The target is the FKBP-type PPIase domain of trigger factor from Mycobacterium marinum.

Target sequence: GDFISIDLSAAVDGEDVPNAAAEGLSHEVGSGRLIAGLDDAVVGLSVDESRVFTAKLAAGDHAGRDAEVTVTVKSVKERELP

Starting antibody Fv, with heavy (H:) and light (L:) chains each numbered sequentially: VH: QVQLQESGAGLVKPSETLSLTCGVAGGSPSTHLWSWIRQPPGKGLEWIGEIFNKFYANYNPSLKSRVTISVDTSKSQFSLKLSSVTAADTAVYYCARFNFLFSGGEDEDYWGQGTLVTVSS VL: DIQMTQSPSILSASVGDRVTITCRASQSIGYHLAWYQQKPGKAPTLVIYDEIPDLSGVPSRFSGTESGTEFTLTISSLQPDDFATYYCQQVTSDMRTFGQGTKLEIK

The predicted pose of the binder on its target:
């Protein structure tokens, strides 16, 4: 349930995918809202730590291909829920 | 603050492709998840789909075979294409960035003002 | 796919009334639901997100509650500005399904 701010980037066959990056994206851990594998990849990461996981790209010239996605945790936020 | 503006042809012939662009000011379309929603005249809201850069795209199953959403970061835009349109696709089309995908306590939804697209018979 | 069933379709009420609008999910979505208000000719505006009513510009008379798969938007004392159409939206899964809407009309 914690919210994190993350940066993402992707590579296919070791080459960065142009314009496949995001910075400061907010994500609720365990929500399953964004990318398959993201929730598992962020387990145990501290601020400024990174992990690489494999995910299929959803759009662009590489849609449907496996990519190496790097996620970096930039901050951890608690959101008080009812 | 982020501002969104839909543009594109307001009249599309049946069987052709509806094509809309959403301009993004005050932010980059590559850094968040961006959505298209439509509303037929006098009817409810229908979520069309969403895109997050090249990582994630998801579409309403009822439209999935006909819809593509894409991002053009060099033009600060994202777009909607809906192929093989019929009169049932006549609607006001909105682009949006939903609050729930960017937590932080201060976030608001950002919506365009909407643009009517009519599919003429 | 998660279906969102909203009721009633039309609700007639007077200024000062307490009203409730209900949205039911076809399966569990936890507390992850949004409520929108829409006035004619305007884009929808967010009223409640994840039972958090303190969104920018939202009056405190708006509140949301959840019990199982049933979600309720409550307006504790209707004001003239509250007569509008209200939509729920599930926000937890691959699909961001809206309910069919409730038109709140002056009696």
């Amino acid at each position: 349930g914690d919210f994190i701010s993350i940066d993402l980037s992707a590579a296919v066959d070791g080459e960065d995918v142009p314009n496949a990056a995001a910075e400061g994206l907010s994500h609720e851990v365990g929500s399953g809202r964004l990318i398959a594998g993201l929730d598992d990849a962020v387990v145990g990461l501290s601020v400024d730590e990174s992990r690489v996981f494999t995910a299929k790209l959803a759009a662009g010239d590489h849609a449907g291909r496996d990519a190496e996605v790097t996620v970096t945790v930039k901050s951890v936020k608690e959101r008080e829920l009812p | 603050q982020v501002q969104l503006q839909e543009s594109g042809a307001g009249l599309v012939k049946p069987s052709e492709t509806l094509s809309l662009t959403c301009g993004v000011a005050g932010g980059s379309p590559s850094t968040h998840l961006w959505s298209w929603i439509r509303q037929p005249p006098g009817k409810g809201l229908e979520w069309i789909g969403e895109i997050f850069n090249k990582f994630y795209a998801n579409y309403n199953p009822s439209l999935k075979s006909r819809v593509t959403i894409s991002v053009d970061t060099s033009k600060s835009q994202f777009s909607l294409k809906l192929s093989s349109v019929t009169a049932a696709d006549t609607a006001v089309y909105y682009c949006a960035r939903f609050n729930f995908l960017f937590s932080g306590g201060e976030d608001e939804d950002y919506w365009g003002q909407g643009t009517l697209v009519t599919v003429s018979s | 796919d998660i279906q969102m069933t909203q009721s009633p379709s039309i609700l007639s009420a007077s200024v000062g009334d307490r009203v409730t609008i209900t949205c039911r999910a076809s399966q569990s979505i936890g507390y992850h639901l949004a409520w929108y208000q829409q006035k004619p000719g305007k884009a929808p505006t967010l009223v409640i997100y994840d039972e958090i009513p303190d969104l920018s510009g939202v009056p405190s008379r708006f509140s949301g509650t959840e019990s199982g798969t049933e979600f309720t938007l409550t307006i504790s004392s209707l004001q003239p500005d509250d007569f509008a159409t209200y939509y729920c939206q599930q926000v937890t899964s691959d699909m961001r399904t809206f309910g069919q809407g409730t038109k709140l009309e002056i009696k």

All structures here are computed, and each effect on binding is judged from a predicted interface rather than measured.

The first variant carries L:S93R in CDR-L3, and predicted affinity rises. The serine has no stable contact, whereas the arginine lies against target G32 and forms a backbone hydrogen bond with target R33. R33 also gains a salt bridge to H:E50 and loses a hydrogen bond to L:Y49. The longer side chain probably helps by reaching this target loop. This variant becomes the reference.

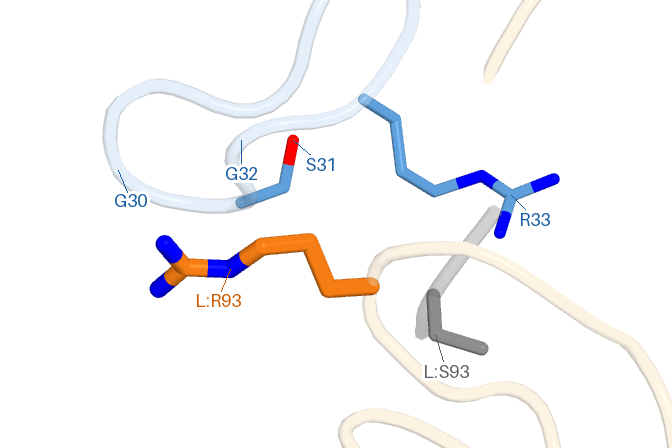
L:S93R beside target G32 and R33, with the old side chain gray, the new one orange and target residues blue. Only one of the repeated predictions is pictured each time, with dashes for its possible hydrogen bonds; the discussion ignores those that don't recur across predictions.

H:L33Y, in CDR-H1, is predicted to be harmful. The leucine rests against target L34. Tyrosine keeps that contact, hydrogen bonds to the L34 backbone and reaches target R33, but H:F52 loses its hold on target L8 and A22. The larger ring may disturb neighbouring packing that is worth more than its own additions. Leucine stays.

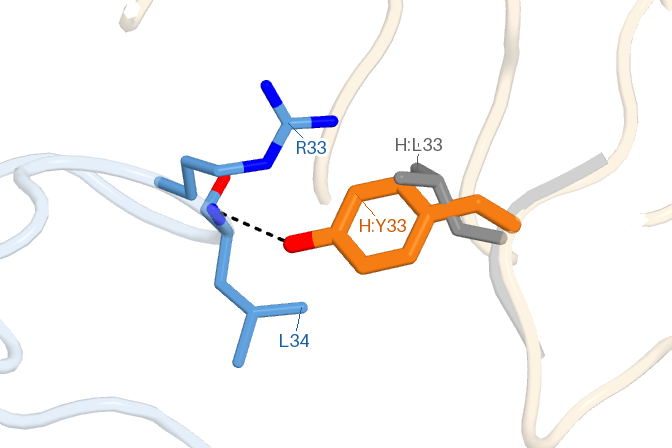
H:L33Y with target R33 and L34.

With H:K54D in CDR-H2, predicted affinity rises. Both residues make main-chain hydrogen bonds with target A58 and A59. Aspartate gives up the lysine's contacts with target P18 and G60, settles against N19 and A20, and bonds backbone to backbone with N19, while H:N53 loses its bond there. A short acidic residue seems to fit better between these target loops. The mutation is carried forward.

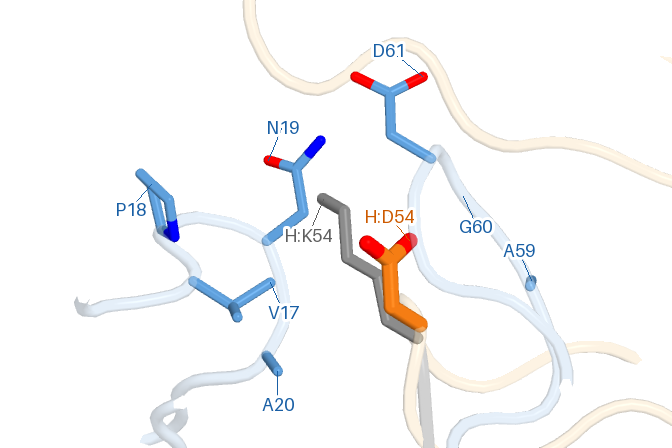
H:K54D among target P18, N19, A20, A59 and G60.

Next door, H:N53T is predicted to be helpful. The asparagine's hydrogen bond to the target A21 backbone disappears, and threonine only grazes the target. However, framework residues H:V71 and H:T73 gain backbone hydrogen bonds to target N19, while H:E50 and L:R93 lose their bonds to target R33. This suggests a favourable shift of the Fv toward the N19 loop. H:T53 joins the reference.

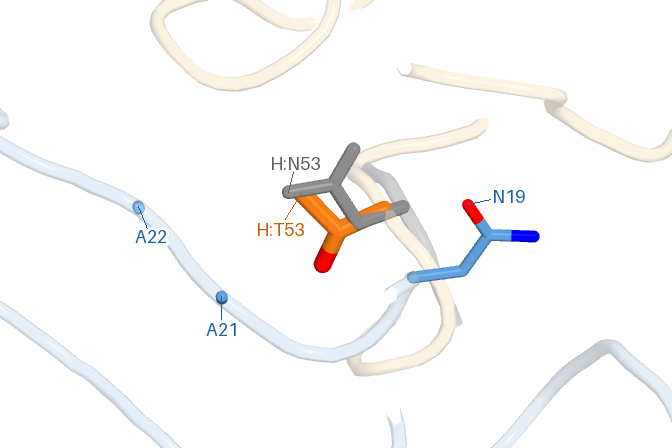
H:N53T near target N19, A21 and A22.

Predicted affinity falls sharply with H:T31F in CDR-H1. Threonine sits lightly by target E23 and L25. Phenylalanine presses against target A22, and the framework backbone bonds to N19 are lost. The ring may prop the binder away from that loop, and the mutation is dropped.

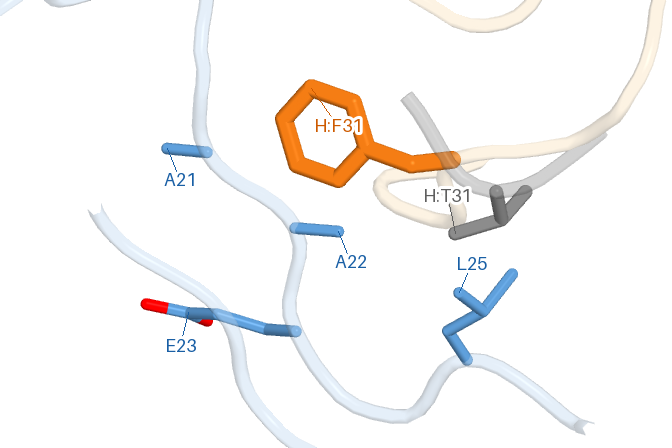
H:T31F with target A21, A22, E23 and L25.

The CDR-H2 mutation H:F55W is predicted to be harmful. Phenylalanine occupies a largely hydrophobic site formed by target L8, S9, A10, A20, I35, L57 and V69. Tryptophan adds contacts with target A55 and K56 and a hydrogen bond to the A20 backbone, but leaves L8 and S9. H:F52 also loses L8. The bigger ring probably seats less well, so phenylalanine is retained.

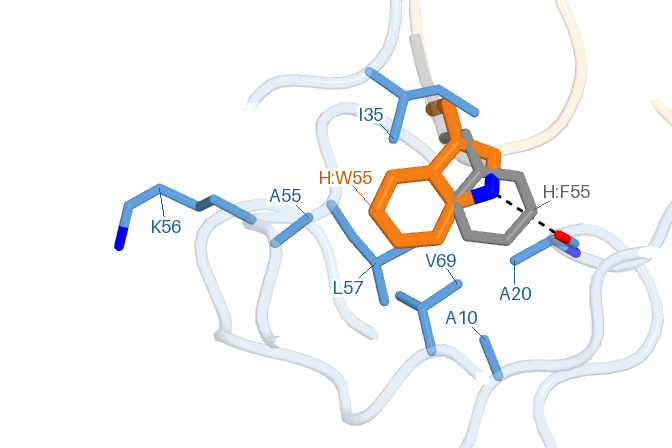
H:F55W among target A10, A20, I35, L57 and V69.

H:F102K in CDR-H3 leaves predicted affinity about level. Phenylalanine only brushes target F3 and S26, and lysine finds no lasting partner, which suggests a peripheral position. H:F52 loses target L8 here too, so that loss alone need not be costly. The reference is unchanged.

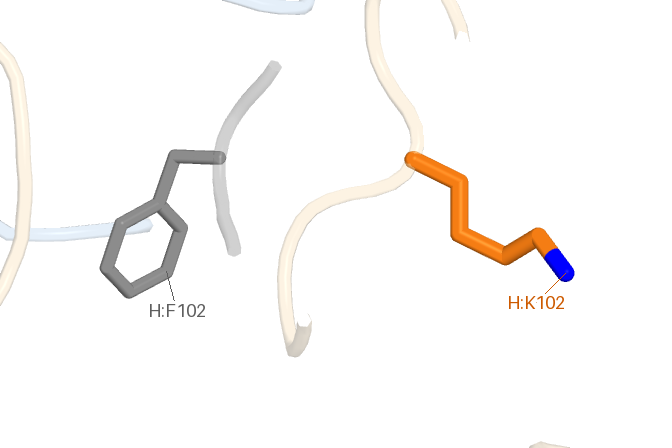
H:F102K, with the old binder laid onto the new pose and no target residue close enough to draw.

L:E51D, in CDR-L2, is predicted to be harmless. Neither acid engages the target consistently, so shortening the side chain while keeping its charge has little to alter. It is not adopted.

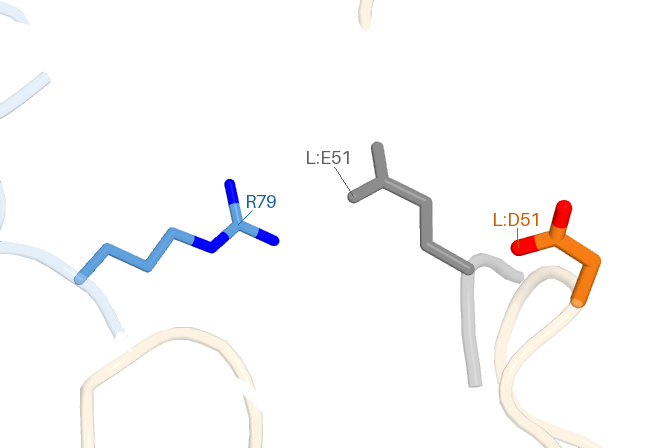
L:E51D and target R79.

For H:D54S, predicted affinity falls steeply. Serine keeps the main-chain bonds to target N19, A58 and A59 and adds a hydrogen bond to the N19 backbone. It loses the packing against N19 and A59, though, and H:V71 lets go of N19. Backbone pairing is apparently insufficient without the shape or charge of aspartate, which stays.

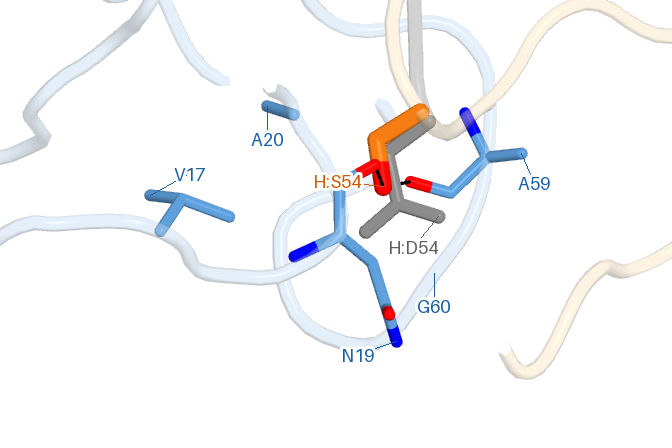
H:D54S with target N19, A20 and A59.

L:R93I is predicted to make little difference. In the current reference, arginine only skims target G32 and R33, while isoleucine sits against G32. Positive charge seems unnecessary here, and greater reach than serine may be what the two share. Arginine remains.

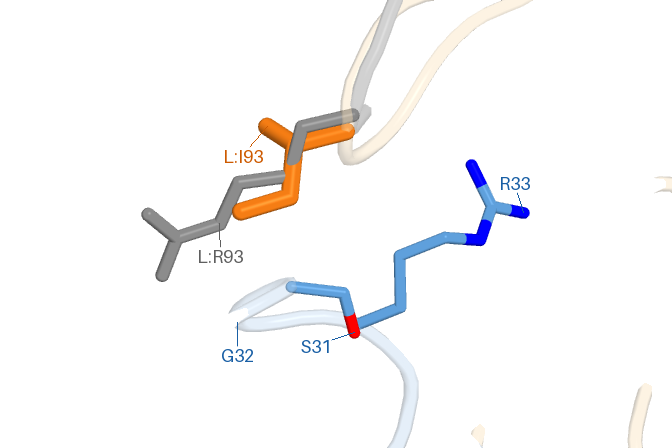
L:R93I beside target S31, G32 and R33.

H:T53H is predicted to be very harmful. Unlike the lightly touching threonine, histidine leans on target N19 and hydrogen bonds to its backbone, but H:V71 and H:T73 lose their backbone bonds to that residue. Those bonds are also absent with asparagine, so compact threonine may leave the framework room to approach. The reference keeps it.

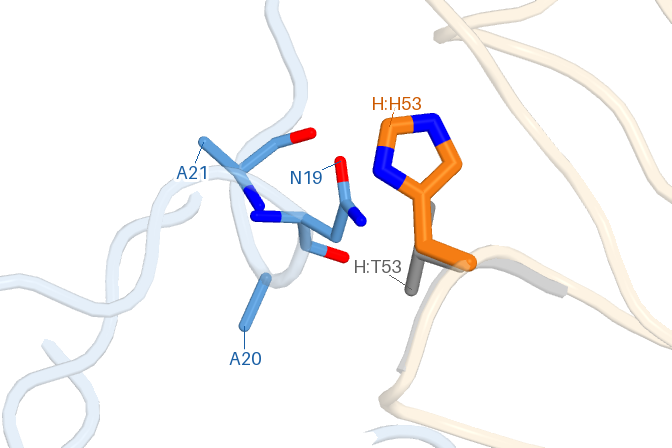
H:T53H next to target N19, A20 and A21.

Restoring lysine with H:D54K brings a large fall in predicted affinity. Lysine keeps the aspartate's packing partners and adds target G60, but loses the main-chain bond to target N19. The framework backbone bonds to N19 go too, and renewed bonds from H:E50 and L:R93 to target R33 evidently do not compensate. The variant is set aside.

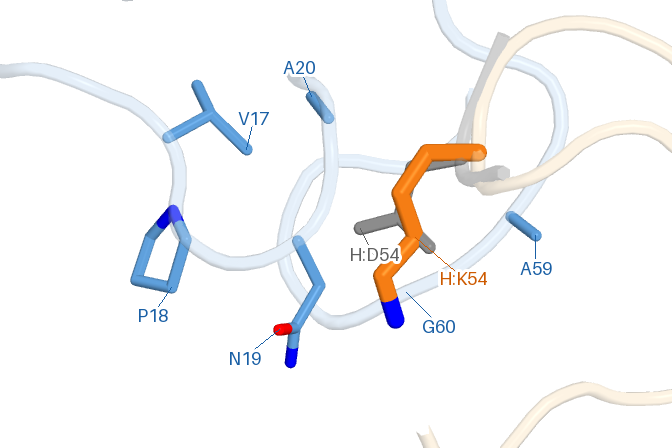
H:D54K among target P18, N19, A20, A59 and G60.

H:D54I is predicted to be harmful. Isoleucine makes nonpolar contact with target A20, L57 and A59 and preserves the main-chain bonds to A58 and A59. It abandons N19, the framework backbone bonds there break, and H:F55 loses target L8. Hydrophobic bulk seems a poor substitute for holding the N19 loop, and aspartate is kept.

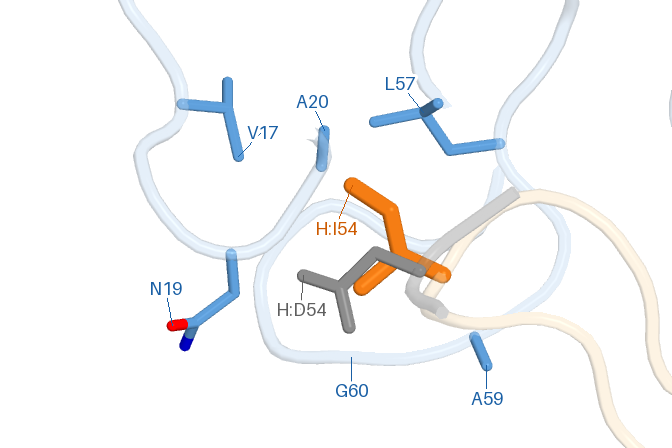
H:D54I with target N19, A20, L57 and A59.

Predicted affinity falls heavily with H:F52D in CDR-H2. Phenylalanine spans target L8, A22, L25 and L34. The aspartate variant cannot be placed reliably on the target, so its contacts are unknown. A likely cause is the exchange of a broad nonpolar ring for a charge that is costly to bury. The reference stands.

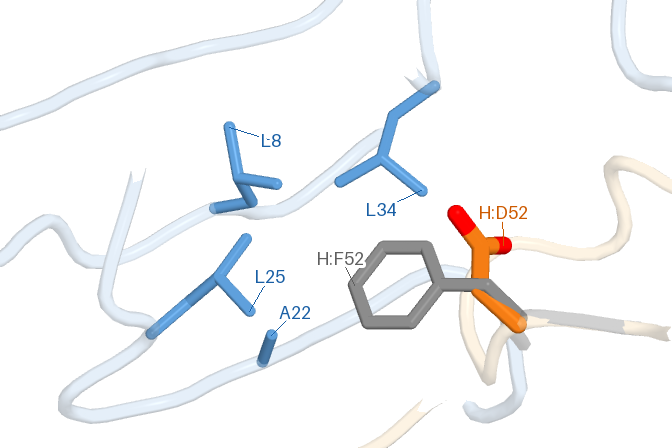
H:F52D laid onto the earlier design's pose, with target L8, A22, L25 and L34.

H:G104D in CDR-H3 is predicted to be harmless. Glycine has glancing contact with target F3 and K77, and aspartate is just as marginal near S26. This part of the loop appears to contribute little, and the mutation is not carried forward.

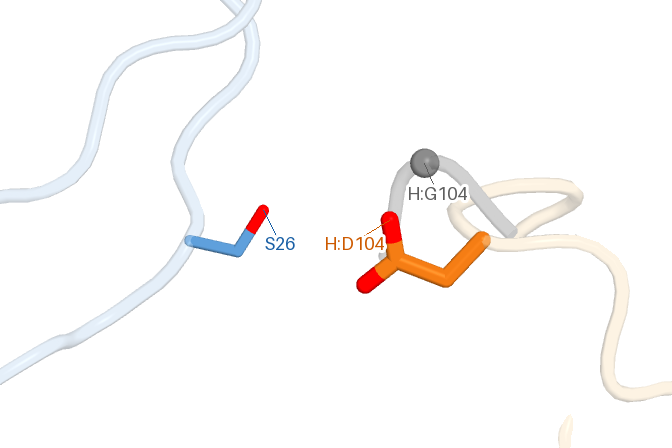
H:G104D near target S26, with the old binder laid onto the new pose.

H:Y56F in CDR-H2 is predicted to be strongly harmful. Both rings lie against target L34, so the residue's own contacts do not explain the result. Elsewhere, H:T53 and H:F55 gain hydrogen bonds to the target backbone while the framework loses its backbone bonds to N19. The hydroxyl may help position CDR-H2 indirectly. Tyrosine stays.

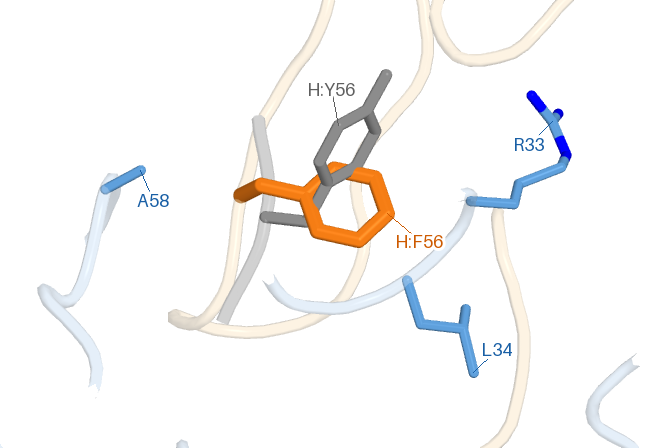
H:Y56F with target R33, L34 and A58.

The best design of the series combines L:S93R, H:K54D and H:N53T. Its predicted binding is far better than that of the start, although confidence in the modelled interface is only moderate.

Final sequence: VH: QVQLQESGAGLVKPSETLSLTCGVAGGSPSTHLWSWIRQPPGKGLEWIGEIFTDFYANYNPSLKSRVTISVDTSKSQFSLKLSSVTAADTAVYYCARFNFLFSGGEDEDYWGQGTLVTVSS VL: DIQMTQSPSILSASVGDRVTITCRASQSIGYHLAWYQQKPGKAPTLVIYDEIPDLSGVPSRFSGTESGTEFTLTISSLQPDDFATYYCQQVTRDMRTFGQGTKLEIK

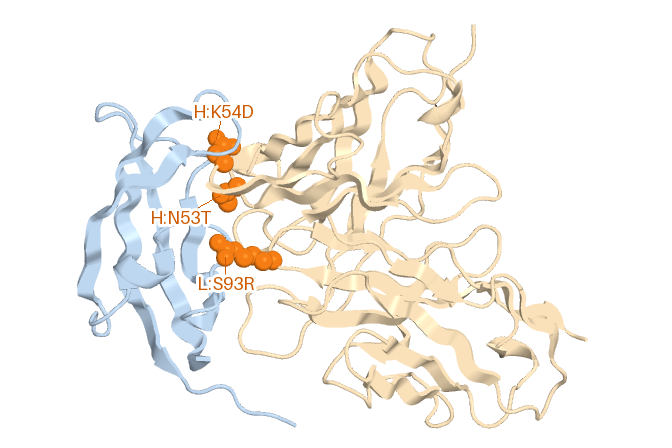
The final complex, with the target pale blue, the binder pale orange and side chains that differ from the start as orange spheres.

Against this target, the predictions favor an interface carried by CDR-H2. Phenylalanine suits H:52, over target L8, A22, L25 and L34, and also H:55, in the site lined by target L8, I35, L57 and V69. H:L33 and H:Y56 add cover for target L34, with the tyrosine hydroxyl retained. Compact threonine at H:53 and aspartate at H:54 are preferred, and together they accompany backbone bonds from H:V71 and H:T73 to target N19. Arginine and isoleucine serve about equally at L:93, while H:102, H:104 and L:51 tolerate the mutations tried.

The predictions argue against larger rings at H:31, H:33, H:53 and H:55, an acid at H:52, and serine, lysine or isoleucine at H:54. Every variant that loses a framework bond to target N19 falls in predicted affinity, even when the H:E50 salt bridge to target R33 returns. A new contact therefore appears worthwhile only if it preserves both the hydrophobic packing and the hold on the N19 loop.